A nanobody against a DUF5655 domain-containing protein

A tyrosine stands out from the strands of this DUF5655 domain-containing protein, offering a ring to pack against and a hydroxyl for hydrogen bonding. Near it lie an arginine, a glutamate and a phenylalanine.

Target sequence: MPLYEYIDQFQKALERLLDFGLTESFDFKQEIRPGKQAAINAEVFLINETILYIRAYITAKYKISLLSYAFQYQNKNGKLIFRYDNATHKPPLGFKEHKHLGNGEIIEASSPEPKHLIDEIIESFC

Starting nanobody: QVQLVESGGGLVQAGGSLRLSCAASGRTGSIKAMGWFRQAPGKEREFVAAINWSDGSTYYADSVKGRFTISRDNAKNTVYLQMNSLKPEDTAVYYCAATPFEVLDLPDDFFNYWGQGTQVTVSS

Structure prediction before any mutation:
Amino acid sequence: MPLYEYIDQFQKALERLLDFGLTESFDFKQEIRPGKQAAINAEVFLINETILYIRAYITAKYKISLLSYAFQYQNKNGKLIFRYDNATHKPPLGFKEHKHLGNGEIIEASSPEPKHLIDEIIESFC
Amino acid sequence: QVQLVESGGGLVQAGGSLRLSCAASGRTGSIKAMGWFRQAPGKEREFVAAINWSDGSTYYADSVKGRFTISRDNAKNTVYLQMNSLKPEDTAVYYCAATPFEVLDLPDDFFNYWGQGTQVTVSS
Repeated sequence: MPLYEYIDQFQKALERLLDFGLTESFDFKQEIRPGKQAAINAEVFLINETILYIRAYITAKYKISLLSYAFQYQNKNGKLIFRYDNATHKPPLGFKEHKHLGNGEIIEASSPEPKHLIDEIIESFC
Repeated sequence: QVQLVESGGGLVQAGGSLRLSCAASGRTGSIKAMGWFRQAPGKEREFVAAINWSDGSTYYADSVKGRFTISRDNAKNTVYLQMNSLKPEDTAVYYCAATPFEVLDLPDDFFNYWGQGTQVTVSS
């Protein structure tokens, strides 16, 4: 899949929040870089007083992969609901890709497909 | 909706010191970390230092370890960069940055909010 097609699919998945009328504001930025790389950032304020922050550094050198990412969902006062990321921890977790839960637990989890991330958020409105 | 204002840049001789300040205003409640980046003419922006808001843990680029110290004042929503033993290669525009993400690894383009920059010039 070409890099720009992946970014477009990512953006369209996030835009489902807008299409469902769930957003107060929606900001999505992309920067294409040399070597089939890109950075994306998003900040989505939702009508239930929550915020979705997205960052990802992406390569398409062989196939699409996320070199680093954080998909963070929180209350507007900063309390985490969940976060998916692949950042290094001290002490080491024993796995690279993980999910932070709102109760402070960290479990092994791969990065969700953008569609499934958005489905998880939409379900919280029901 | 976070504004960052840097101050403290200027001209200094090699071996000298400067202290940069960055005050955050606006919706600061979601900030989890703040830091400093720099960009020299003709070069890409590079990470300098970051500090996490919750536990005060710090991260430094190898090129500045032992010479620069990042610190914070949570009551003023302000971070500081104490720059000692300055070298001509430290000459750059220094940018304050803030992020809603904790810094757990190498931070780069994941900072969401940026200041306008302050010039630091180190003469030999």

All structures and binding outcomes here are computed predictions, and none has been measured. Numbering runs sequentially along each chain, not by an antibody scheme, and residues belong to the nanobody unless marked as the target's.

At the start, that tyrosine, target Y53, meets S30 of the CDR1 loop and P100 and F101 of CDR3. Each design is made from the best so far, called the parent, and compared with it.

The first design carries E102->D, V103->I and F111->W in CDR3. E102 grazes target R55 and R83, while the other two make no steady contact. Predicted binding is improved, and this becomes the parent. D102 only brushes target R83, and neither I103 nor W111 engages, so the contacts do not explain the gain.

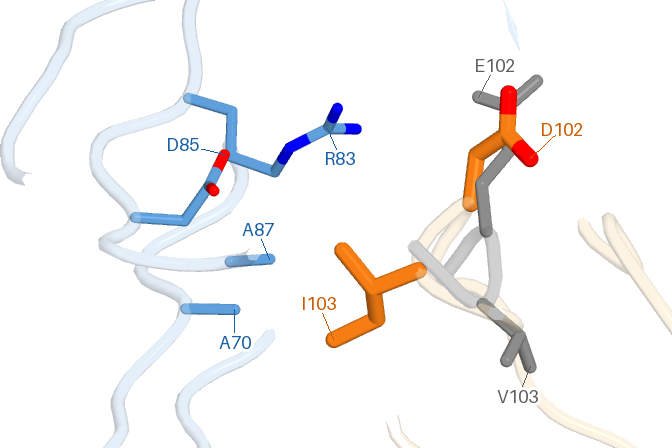
E102->D and V103->I near target R83 and D85, with old side chains gray, new ones orange and target residues blue. The close-ups each come from a single predicted structure, whose polar contacts are dashed; the text counts only contacts that most of the models share.

P100->R and F110->I replace a proline that rests on target Y53, its backbone hydrogen-bonded to target Q72, and a CDR3 ring lying against target R55 and S68. The design scores far below the parent. It has no reliable pose; a long cation may fit poorly where compact proline sat.

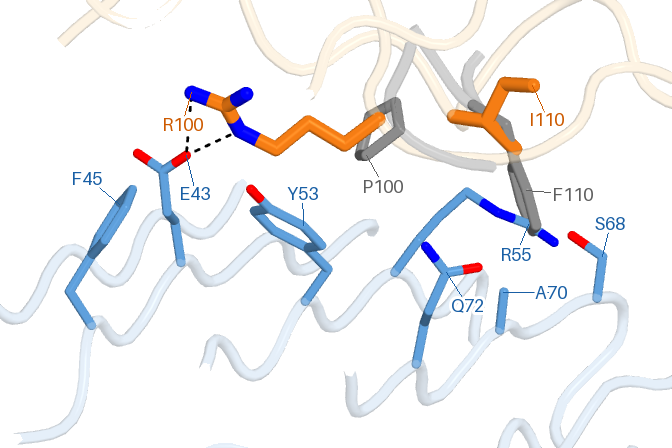
P100->R and F110->I with target Y53, R55 and Q72.

S30->F alters a hydrogen-bond partner of target Y53, and D109->K a CDR3 residue whose backbone bonds to target R55. Predicted binding is greatly reduced, and the pose is uncertain. The lost hydroxyl or a positive charge near arginine could be responsible.

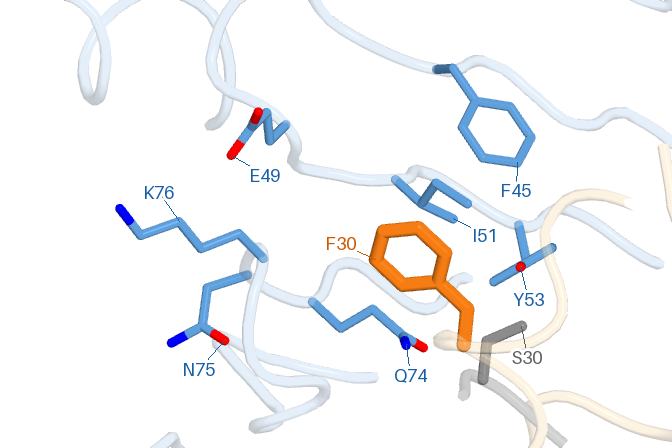
S30->F beside target F45, Y53 and Q74.

In CDR1, R27 leans on target F45, while N112 in CDR3 skims target N41 and Y53. With R27->D and N112->W, the design falls far below the parent. No dependable complex emerges. Aspartate may be too short to cover the phenylalanine, or tryptophan too bulky.

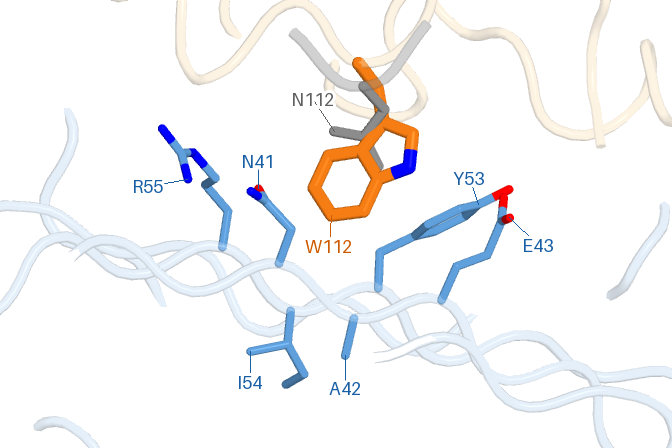
N112->W near target N41, Y53 and R55.

R27->Q, S30->D and F110->L change the partners of target F45, Y53 and R55, respectively. Predicted binding is sharply reduced. With the nanobody's placement unresolved, the three effects cannot be separated.

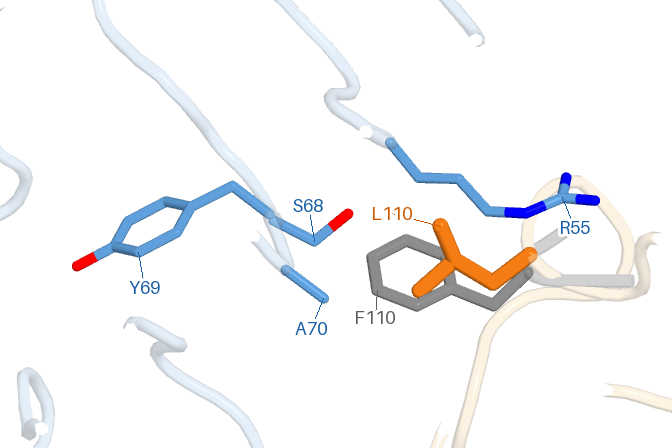
F110->L against target R55 and S68.

Next come R27->V and P100->G, at the contacts with target F45 and Y53, and L106->F, where CDR3 grazes target A87. This design scores below the parent and lacks a trustworthy pose. Glycine may loosen a loop that proline holds in shape.

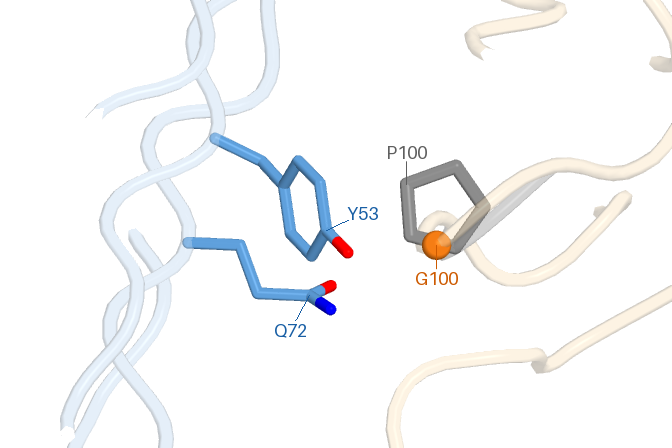
P100->G with target Y53 and Q72.

K32->H, F110->E and Y113->H affect a CDR1 hydrogen bond to the backbone of target G78, the packing against target R55, and a CDR3 hydrogen bond to target E43. Predicted binding is reduced. The new contacts are uncertain, though histidine may not reach the glutamate as tyrosine does.

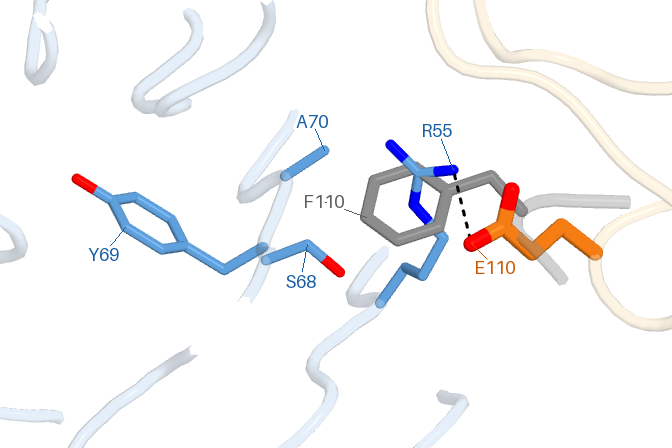
F110->E near target R55 and S68.

Another design combines S30->W, D108->N and Y113->H. S30 and Y113 bond to target Y53 and E43, and D108 brushes target S68. It scores below the parent. W30 and H113 merely graze their partners and N108 has no steady contact, suggesting that the lost hydrogen bonds matter.

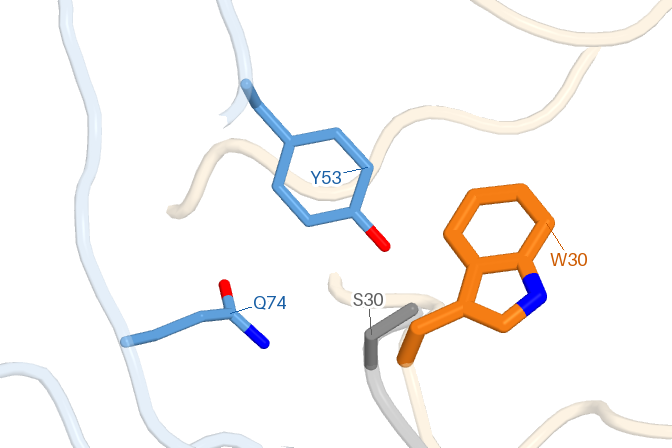
S30->W beside target Y53 and Q74.

S30->G removes the hydroxyl facing target Y53, while D102->N and D105->K replace acids that respectively skim target R83 and rest on target T88. The result is far below the parent, with no clear pose. The missing hydroxyl or a more positive CDR3 beside the target's arginines may contribute.

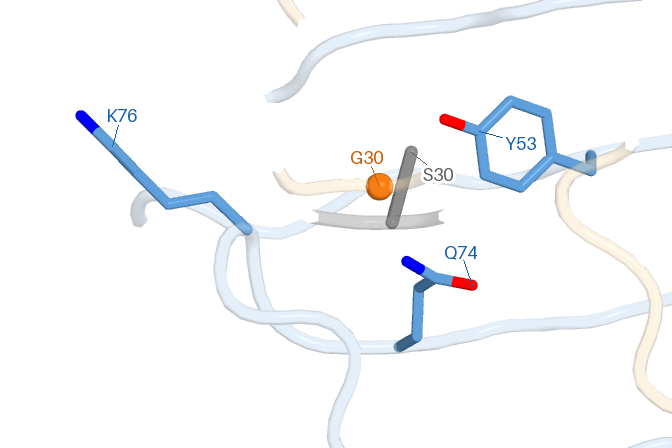
S30->G with target Y53, Q74 and K76.

D109->Y and F110->Y put tyrosines at neighbouring positions that meet target R55 through backbone and ring, respectively. Predicted binding is essentially unchanged, and the parent stays. Y109 lies against target A39 and Y57, with a backbone hydrogen bond to target N41. Y110 keeps the ring's packing and bonds to target S68. S30 loses its packing against target Y53, perhaps offsetting these additions.

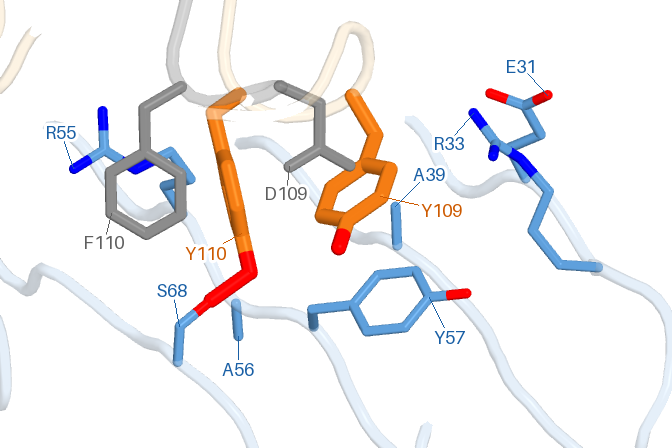
D109->Y and F110->Y among target A39, R55, Y57 and S68.

S30->Q and F110->N place amides at the contacts with target Y53 and R55, and I103->M changes a residue with no steady partner. The design scores below the parent. Its pose is unsettled, but glutamine may be too long to reproduce serine's hydrogen bond.

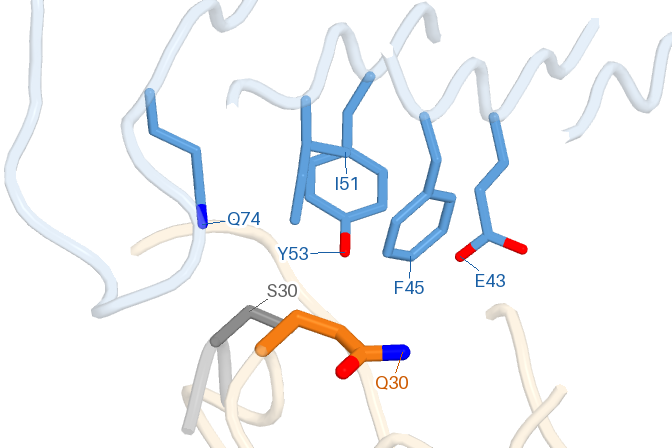
S30->Q near target F45, Y53 and Q74.

D102->E and I103->V restore starting residues, alongside W111->I. Of the three, only D102 touches the target, lightly, at its R83. Predicted binding is reduced. E102 has no steady contact, V103 and I111 graze target R55, and D109 gains a salt bridge to target R33. These contacts leave the decline unexplained.

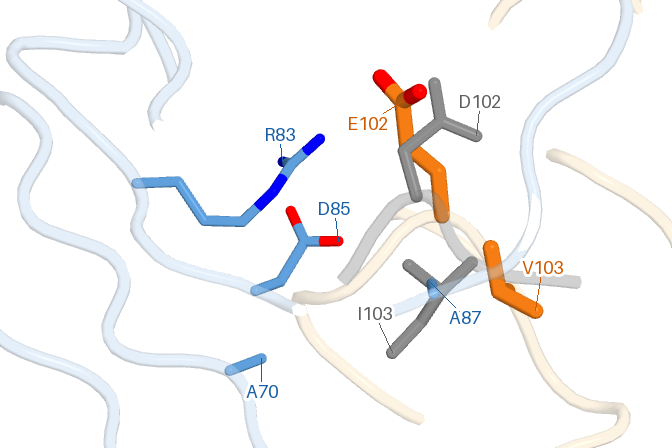
D102->E and I103->V with target R83, D85 and A87.

S30->G and Y113->F strip the hydroxyls facing target Y53 and E43, while F110->Y adds one to the ring on target R55 and S68. The design ranks below the parent and cannot be placed with confidence. Since Y110 is tolerated alongside Y109, the removed hydroxyls are the likelier cause.

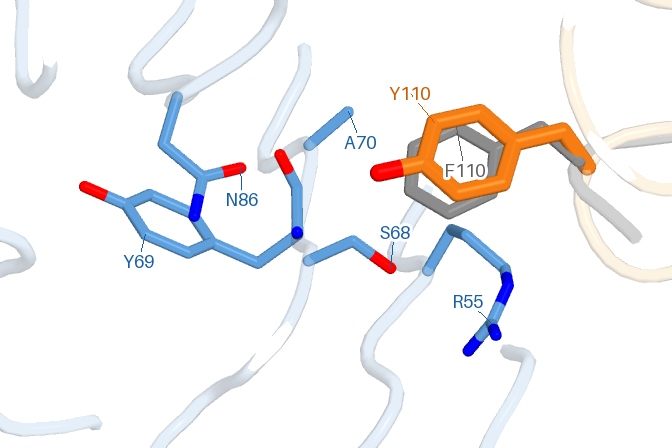
F110->Y beside target R55 and S68.

A33->I in CDR1 and P107->S in CDR3 change residues without steady contacts, and F110->G deletes the ring lying on target R55 and S68. Predicted binding is greatly improved, making this the parent. The G110 backbone hydrogen-bonds to target R55, and new packing appears: K32 against target G78, F101 against target I54, and I103 against target R83. Glycine and the loss of proline may let CDR3 settle closer, though no mutation can be credited alone.

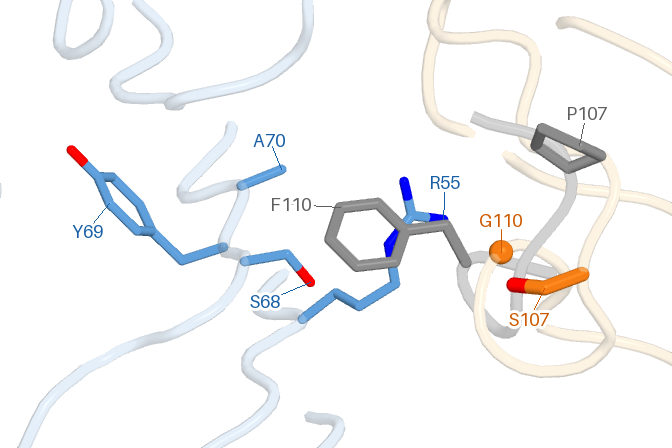
F110->G and P107->S with target R55, S68 and A70.

K32->T, G110->L and Y113->F follow. In the parent, K32 bonds to target Q74 and G78, G110 to target R55, and Y113 to target E43. The design scores far below it. T32 loses contact, L110 keeps the backbone bond and adds packing, and F113 shifts to target Y53. Losing the glutamate's hydrogen bond is a plausible cost, as is renewed bulk at 110.

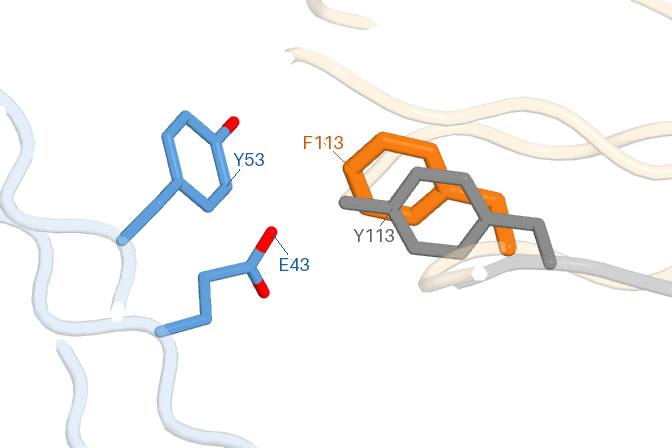
Y113->F with target E43 and Y53.

G29->Y and S30->T alter CDR1 where it skims target N77 and bonds to target Y53, while F101->N replaces a ring nestled among target Y53, I54, R55, A70 and Q72. Predicted binding drops steeply, and no pose is dependable. A small polar amide probably cannot fill the ring's place.

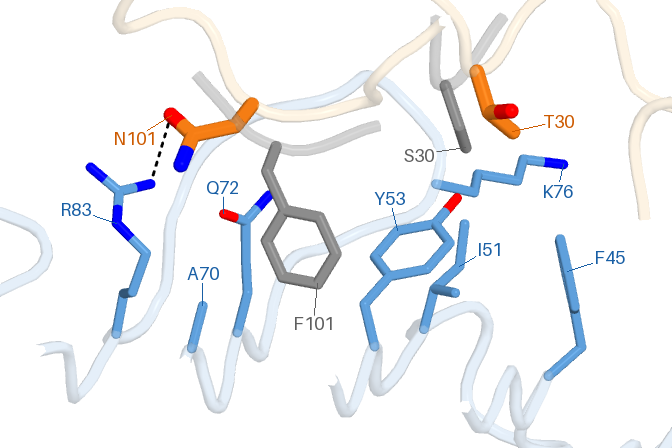
F101->N and S30->T near target Y53, A70 and Q72.

F101->W enlarges that same ring, and I103->V shortens a side chain resting on target R83, D85 and A87. The pair scores far below the parent, without a reliable complex. The indole may crowd its site, or valine may supply too little packing.

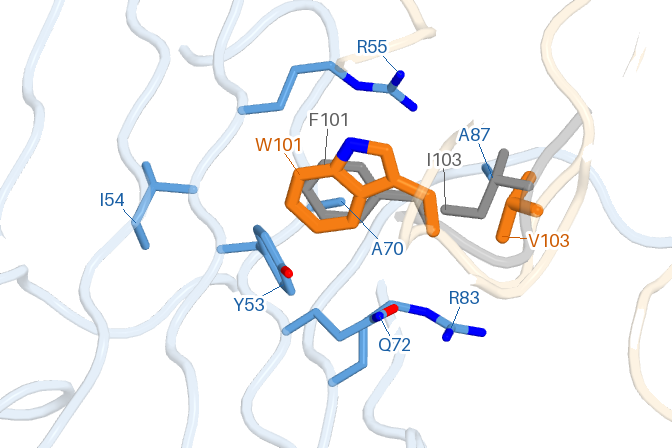
F101->W and I103->V among target Y53, R55, A70 and R83.

K32->S shortens the lysine that bonds to target Q74 and G78, and D108->E lengthens an acid with no steady contact. The design scores above the parent and replaces it. Neither new residue holds a contact, and F101 loses its packing against target I54, so the contacts offer no explanation. The lysine's bonds do appear dispensable.

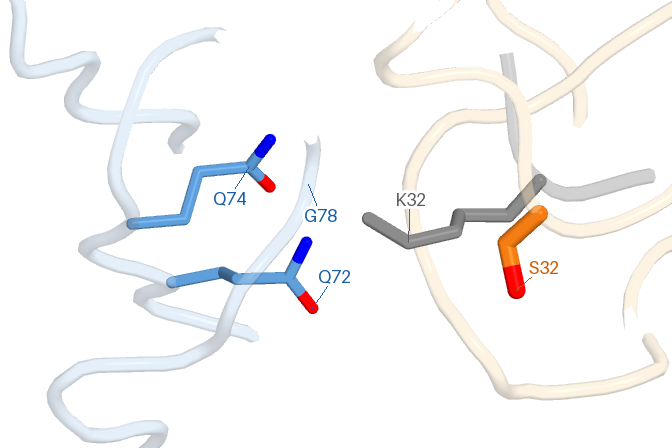
K32->S near target Q72, Q74 and G78.

This design is the best overall and scores far above the start, with a moderately confident predicted interface. It carries K32->S, A33->I, E102->D, V103->I, P107->S, D108->E, F110->G and F111->W.

Final nanobody: QVQLVESGGGLVQAGGSLRLSCAASGRTGSISIMGWFRQAPGKEREFVAAINWSDGSTYYADSVKGRFTISRDNAKNTVYLQMNSLKPEDTAVYYCAATPFDILDLSEDGWNYWGQGTQVTVSS

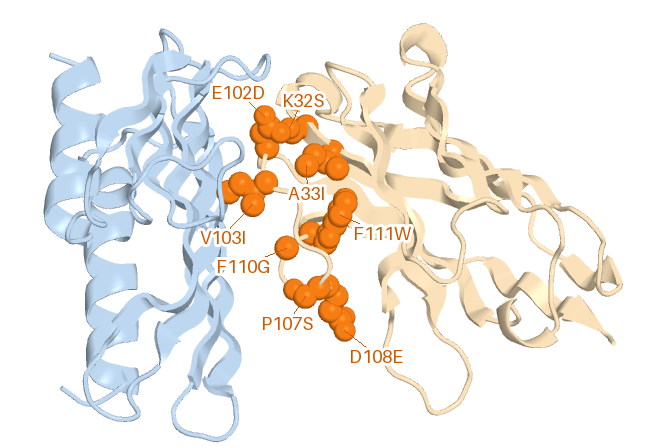
The final complex, with the target pale blue, the nanobody pale orange and side chains that differ from the start as orange spheres.

The predictions favor a binder centred on target Y53, with proline at 100, phenylalanine at 101 and a small hydrogen-bonding serine at 30. Around these, they favor the long side chain of R27 against target F45, the hydroxyl of Y113 toward target E43, and isoleucine at 103 against target R83, D85 and A87. The best design also pairs D109 with target R33 and meets target R55 through the backbone of G110, where no side chain seems necessary.

They disfavor replacing S30 or P100, resizing F101, shortening R27 or I103, removing the Y113 hydroxyl, and adding positive charge to CDR3. Because every design combines mutations, each preference remains an inference.